# Shaping a minibinder for a bacterial flavodoxin-like protein

A phenylalanine in a loop, with a glycine and two arginines for neighbours, is the landmark of this site on a bacterial flavodoxin-like domain-containing protein. Nearby, a helix presents leucines, an isoleucine, another phenylalanine and a lysine. The binder is a 64-residue design with three helices. All structures and outcomes described here come from computation, not from measurement.

Target sequence: MQILIVYDSFFGNTEQIARQIGEALDKTHKVETVRAGDATAEMTTAAELLIVGSPTRGFRPSEDTARFLDLFGRGSLDGKKVAAFDTRIPVETIQSGLLRFIVNKGGYAAPAIAKKLERSGARLIAPPEGFFVNGTEGPLKEGELERAAAWARSLISG

Starting binder: SSPEEEKAIKDGLAELIAAIFAGMLGIKDVDKDTREVEEAAEGESIEDITAIREWLIEQAKAAQ

Co-folded model of the target and the binder:
Amino acid sequence: MQILIVYDSFFGNTEQIARQIGEALDKTHKVETVRAGDATAEMTTAAELLIVGSPTRGFRPSEDTARFLDLFGRGSLDGKKVAAFDTRIPVETIQSGLLRFIVNKGGYAAPAIAKKLERSGARLIAPPEGFFVNGTEGPLKEGELERAAAWARSLISG
Amino acid sequence: SSPEEEKAIKDGLAELIAAIFAGMLGIKDVDKDTREVEEAAEGESIEDITAIREWLIEQAKAAQ
Repeated sequence: MQILIVYDSFFGNTEQIARQIGEALDKTHKVETVRAGDATAEMTTAAELLIVGSPTRGFRPSEDTARFLDLFGRGSLDGKKVAAFDTRIPVETIQSGLLRFIVNKGGYAAPAIAKKLERSGARLIAPPEGFFVNGTEGPLKEGELERAAAWARSLISG
Repeated sequence: SSPEEEKAIKDGLAELIAAIFAGMLGIKDVDKDTREVEEAAEGESIEDITAIREWLIEQAKAAQ
């Protein structure tokens, strides 16, 4: 299977996740991992699976991720298999109706990425996934690289 | 503290949350969002609302 991983990253955390996903898959599949600013529509056309990842910046994907997604008009990704992930800061001790209201209004990068891809006709093959960072500049929460590898394998196995 | 004081504290926190949220998303109807945040906050403790505000400020800093 030919797999394209498109990501953006400011402090290396999302890059670590993207590269770990690629490493989990590249022994049995053809994997290309590129930054959103360098990704092209031609690369996407060649891929059988497109994985897009971004840090969550103010409840949204990064600017370069949004620009990449804007390459695709309605229907241009018809039948393309896609998955989406983000990095986000956890609210580890709080589950509340207020937080649910805020998340529903604001959101995270991965659900926004998935919605944009689906509007272009793509088939989302798994729920959007979020990976946790401990603070604005990182590092990744302990265990997140292992979780990313498992998530990547689940995309192919399921 | 009295129920009236607790509600006043919660409403003040909700206004701050709504303002941060509106600024992040470019929302222009701040009064509507403030009321919705106040309603969503009614069952929450002041401690939890405060933690959500702090979390929201961190999201507004946003680079990762």

The landmark is target F59, in the loop from R57 to R60, and the target helix carries L98, L99, F101, I102 and K105. Every mutation is in the binder, and each candidate is made from and compared with the parent, the best design so far.

## F21I+L25A

Q: What happens when two hydrophobic side chains on helix 1 shrink, as in F21I+L25A?

A: The pair is predicted to be deleterious. In the parent, F21 rests against target F59, K105 and G106, while L25 only grazes the target. The candidate cannot be placed reliably. Losing a ring that spans the target's loop and helix is a plausible cause, though L25A may contribute.

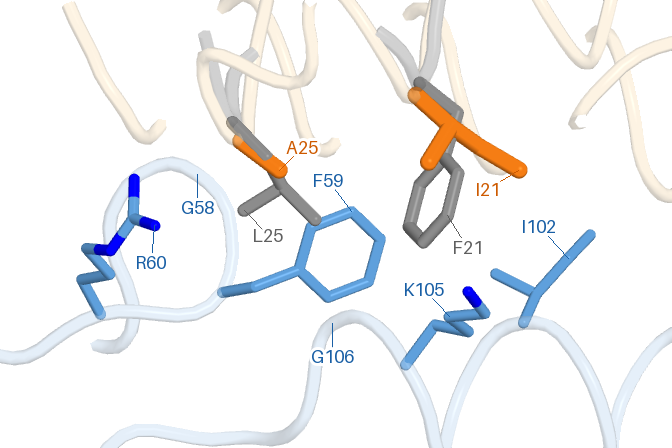
F21I+L25A overlaid on the parent's pose, with old side chains gray, new ones orange, and target residues including F59, K105 and G106 blue. These views use one predicted model apiece and draw its polar contacts as dashes; the text counts only contacts that most of the models share.

## E58P

Q: How does E58P, on helix 3, fare?

A: It is predicted to be deleterious. E58 lies against target I89 and hydrogen-bonds to target T136, whereas the candidate has no dependable binding mode. Proline cannot make that side-chain bond and lacks the backbone NH a helix needs, so it may also distort helix 3.

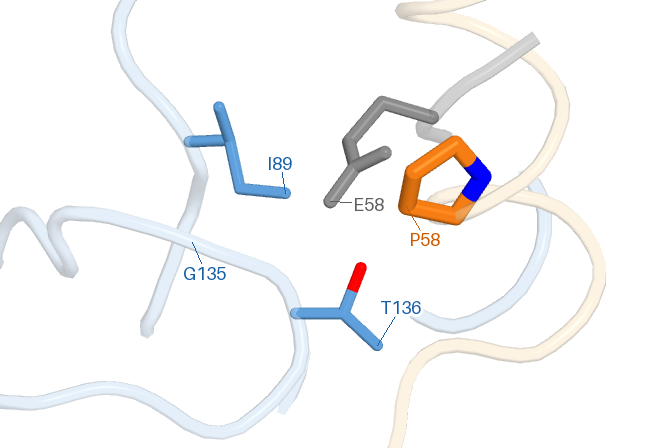
E58P beside target I89, G135 and T136.

## L25G+E36L+W55I

Q: What does L25G+E36L+W55I, a mutation in each helix, do?

A: This candidate is predicted to be strongly deleterious. The parent's E36 touches target F101 and forms a salt bridge with target K105. Its W55 meets target F59, V91 and L99 and hydrogen-bonds to the backbone of target I89. Leucine and isoleucine cannot supply those polar interactions, and glycine in place of the peripheral L25 may loosen helix 1. No trustworthy complex emerges, and the three effects cannot be separated.

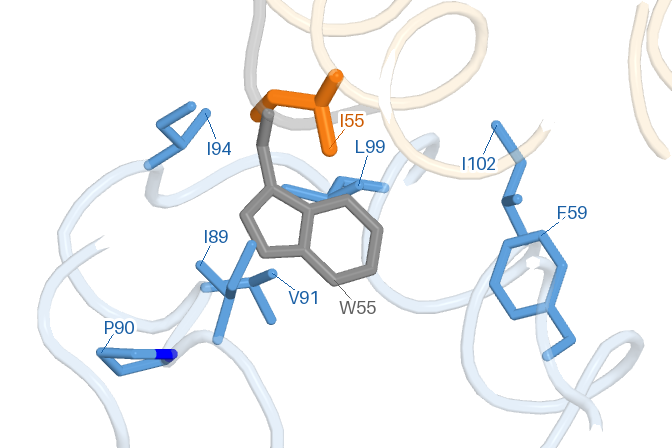
W55I among target residues including F59, I89, V91 and L99.

## F21D

Q: What follows from F21D alone?

A: The mutation is predicted to be deleterious, and the binder's position becomes uncertain. Although target K105 offers a positive charge nearby, a short, charged aspartate probably cannot replace a ring lying against target F59 and G106.

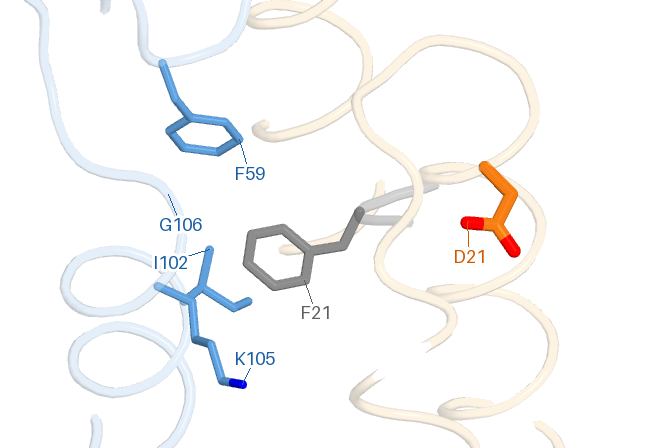
F21D overlaid on the parent's pose, with target F59, I102, K105 and G106.

## D33L+I52T+Q59E

Q: How does D33L+I52T+Q59E, on helices 2 and 3, compare with the parent?

A: It is predicted to be strongly beneficial and becomes the new parent. Position 33 trades a salt bridge to target K105 for nonpolar contact with target F101 and K105, a reminder that lysine has a long hydrocarbon stem. T52 keeps the isoleucine's contacts with target L98 and L99 but not I94. Where Q59 only brushes the target, E59 hydrogen-bonds to the backbone of target G58.

Elsewhere, binder A41 reaches target L98, and binder K32 no longer sits near the like charge of target K105. Any of the three mutations could account for the gain.

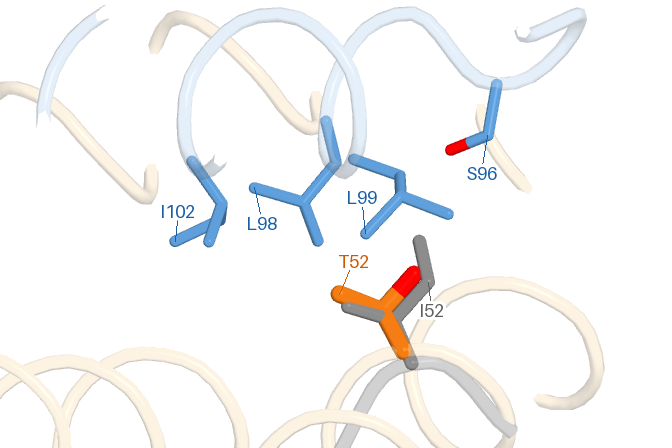
I52T, with the earlier binder overlaid on the candidate's pose, near target S96, L98, L99 and I102.

## A62V

Q: What is the effect of A62V, near the end of helix 3?

A: This mutation is predicted to be neutral and is not kept. Valine settles against target R57, which alanine hardly reaches, but the added contact seems too small to matter.

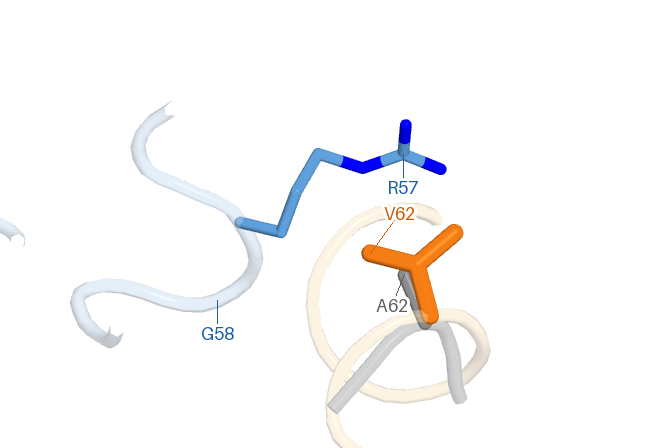
A62V next to target R57 and G58.

## F21L+K28E+A41Q

Q: Where does F21L+K28E+A41Q leave the design?

A: The combination is predicted to be neutral, so the parent stays. F21 now touches target F59, I102, K105 and G106; leucine retains only I102, while binder L25 picks up target K105. Loop position 28 makes no lasting contact either way, and Q41 meets target L98 as alanine does. Leucine thus appears tolerable at position 21, at least in this company.

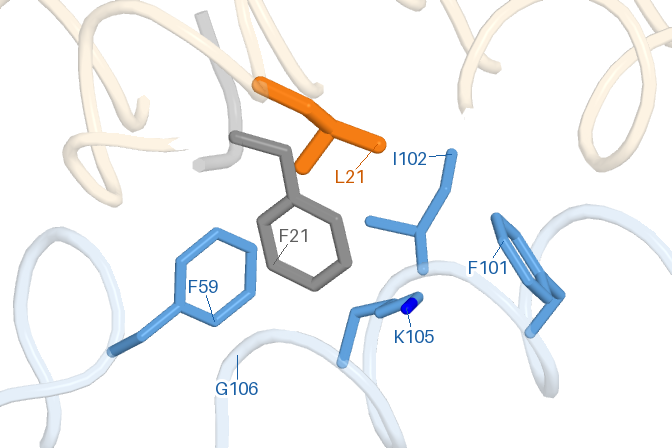
F21L with target F59, F101, I102, K105 and G106.

## V37S+I49N

Q: What comes of making two side chains polar with V37S+I49N?

A: Together they are predicted to be strongly deleterious. I49 sits against target L98, which asparagine scarcely reaches, and position 37 only skims target L98 and F101 in either form. The salt bridge from binder E36 to target K105 disappears, as do contacts from binder L25 and A40. New contacts, including a hydrogen bond from binder T52 to target S96, do not compensate. The surface around target L98 probably prefers nonpolar partners.

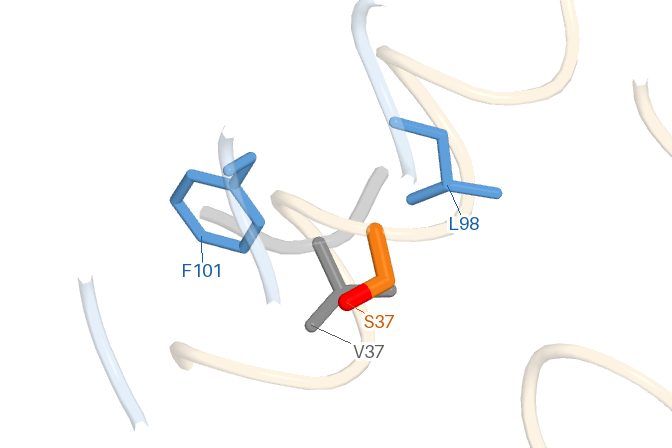
V37S facing target L98 and F101.

## F21G+E36R+E59W

Q: How does the binder respond to F21G+E36R+E59W?

A: The set is predicted to be strongly deleterious, with no credible placement on the target. Glycine removes the F21 ring, arginine puts a positive charge where E36 pairs with target K105, and tryptophan replaces the carboxylate bonded to the backbone of target G58. Each is a reasonable suspect.

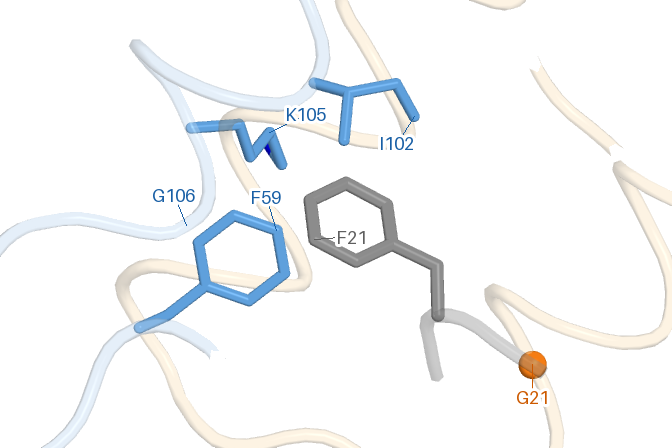
F21G overlaid on the parent's pose, with target F59, I102, K105 and G106.

## A62Y

Q: What about an aromatic ring near the end of helix 3, with A62Y?

A: A62Y is predicted to be beneficial and is carried forward. Tyrosine turns a glancing contact with target R57 into a close one, and binder L56 gains contact with target I102. Since valine also reaches R57, the difference may lie in the broad, flat ring, a shape well suited to lying along arginine.

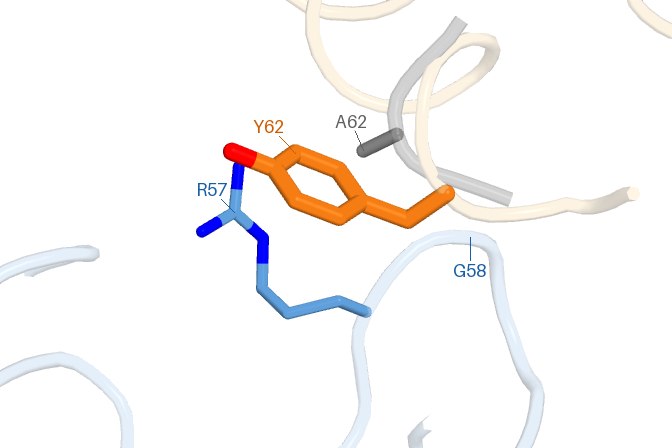
A62Y next to target R57 and G58.

## M24F+E36Y+A41I

Q: What do the larger side chains of M24F+E36Y+A41I bring?

A: They are predicted to be strongly deleterious. F24 keeps the methionine's contacts with target G58 and F59 and adds a backbone hydrogen bond to target R60, and I41 still meets target L98. Y36, however, loses the salt bridge to target K105 and most of the contact with target F101. Binder L33 also leaves both those residues, and binder A40 leaves target L98. The losses cluster on helix 2, which suggests that it seats less well.

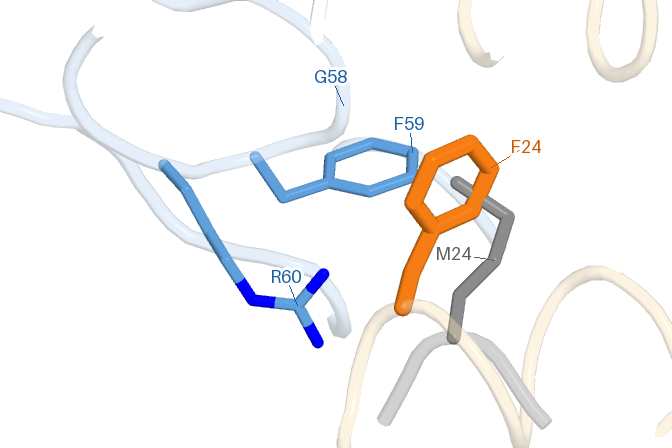
M24F beside target G58, F59 and R60.

## K32E+A41G

Q: How does K32E+A41G, on helix 2, turn out?

A: The pair is predicted to be beneficial, and this candidate becomes the parent. Glycine largely gives up the alanine's contact with target L98, while binder V37 gains one there and binder L56 loses target I102. Position 32 has no steady contact before or after. The contacts do not clearly explain the gain, though the charge reversal might suit a site bearing arginines and a lysine.

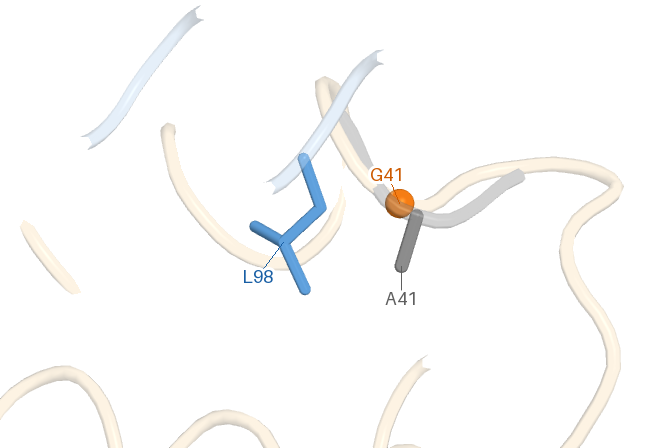
A41G opposite target L98.

## F21Q

Q: What does an uncharged amide do on helix 1, in F21Q?

A: It is predicted to be strongly deleterious. The parent's ring sits among target F59, I102, K105 and G106, and with glutamine no convincing complex forms. Taken with F21D, this suggests that the position needs hydrophobic bulk, and that avoiding charge is not enough.

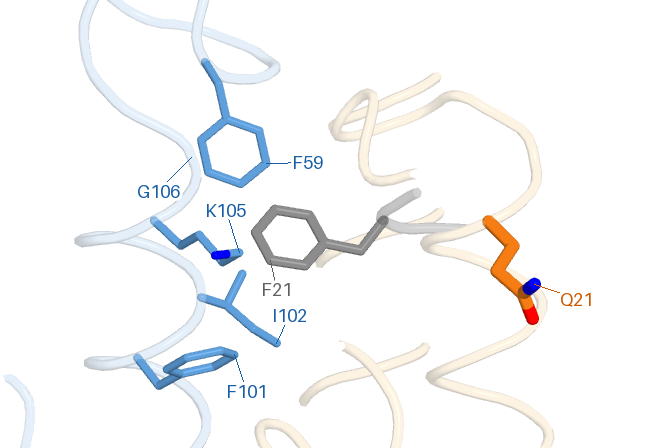
F21Q overlaid on the parent's pose, with target F59, F101, I102, K105 and G106.

## T52N

Q: What results when T52N exchanges one small polar residue for another?

A: The exchange is predicted to be strongly deleterious. Threonine touches target L98 and L99; asparagine keeps L98, loses L99 and hydrogen-bonds to target S96. Target K105 also loses binder L33 and gains binder L25. Threonine and the original isoleucine both have a branched side chain with a methyl group, and their reach to target L99 may be worth more than the new hydrogen bond.

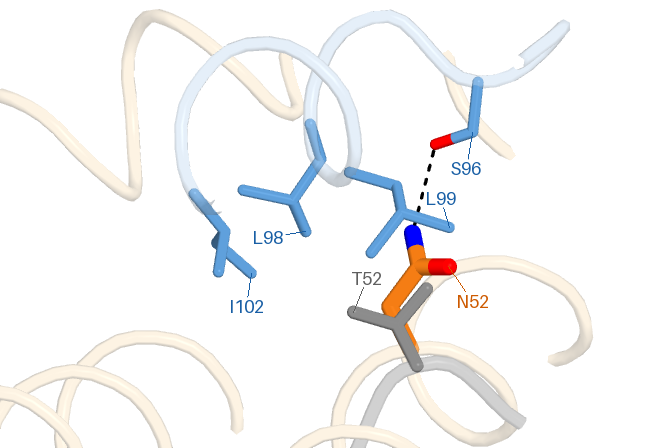
T52N near target S96, L98, L99 and I102.

## M24F+V37Y+L56V

Q: What happens when M24F+V37Y+L56V resizes three hydrophobic positions?

A: The candidate is predicted to be strongly deleterious, and its docking is unresolved. In the parent, M24 and L56 both touch target F59, and V37 touches target L98. Tyrosine may be too large and valine too short for their places. M24F appears in two deleterious candidates but never alone, so its role is unknown.

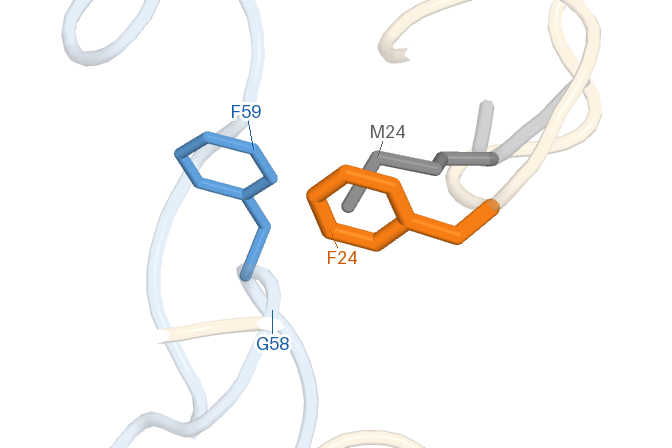
M24F with target G58 and F59.

## F21R+R53L+Y62A

Q: How does F21R+R53L+Y62A compare with the parent?

A: These mutations are predicted to be strongly deleterious, leaving no reliable model of the complex. Arginine replaces the F21 ring with a positive charge near target K105, and Y62A removes the ring that lies on target R57. Earlier candidates suggest that both are costly. Binder R53 has no stable target contact, so its part is unclear.

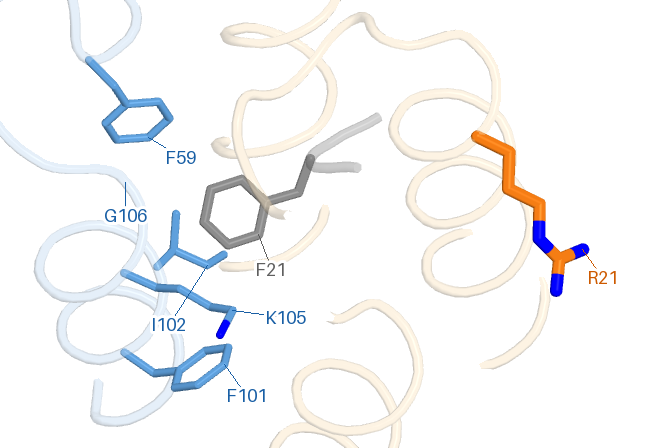
F21R overlaid on the parent's pose, with target F59, F101, I102, K105 and G106.

## What this target wants from a binder

The best design carries K32E+D33L+A41G+I52T+Q59E+A62Y, a set predicted to be strongly beneficial relative to the start.

Final binder: SSPEEEKAIKDGLAELIAAIFAGMLGIKDVDELTREVEEAGEGESIEDITATREWLIEEAKYAQ

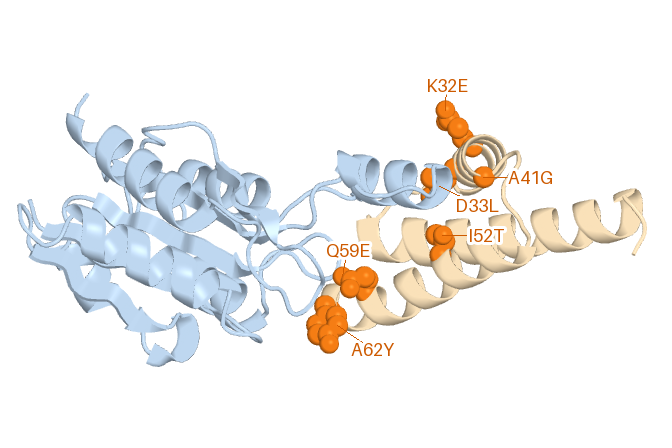
The whole final complex, with the target pale blue, the binder pale orange, and side chains that differ from the start as orange spheres.

The predictions favor hydrophobic cover for target F59, supplied by binder F21, M24, W55 and L56. The evidence is firmest at position 21, where phenylalanine spans the target's loop and helix, and leucine is the only replacement tried that appears tolerated. Along the target helix, they favor nonpolar surface from binder L33, V37, A40, I49 and T52 against target L98, L99 and F101.

Polar contacts border this patch in the modelled complex. Binder E36 pairs with target K105, and binder E59 pairs with target R57 while bonding to the backbone of target G58. Binder E44, which no candidate alters, bonds to target S96 and the backbone of target G97 and L98. Beside target R57, tyrosine is favored over alanine or valine at binder position 62.

The single mutations argue against polar or charged residues at binder position 21, asparagine at 52 and proline at 58. Less directly, the combinations argue against replacing binder E36 or W55, and against making positions 37 and 49 polar together.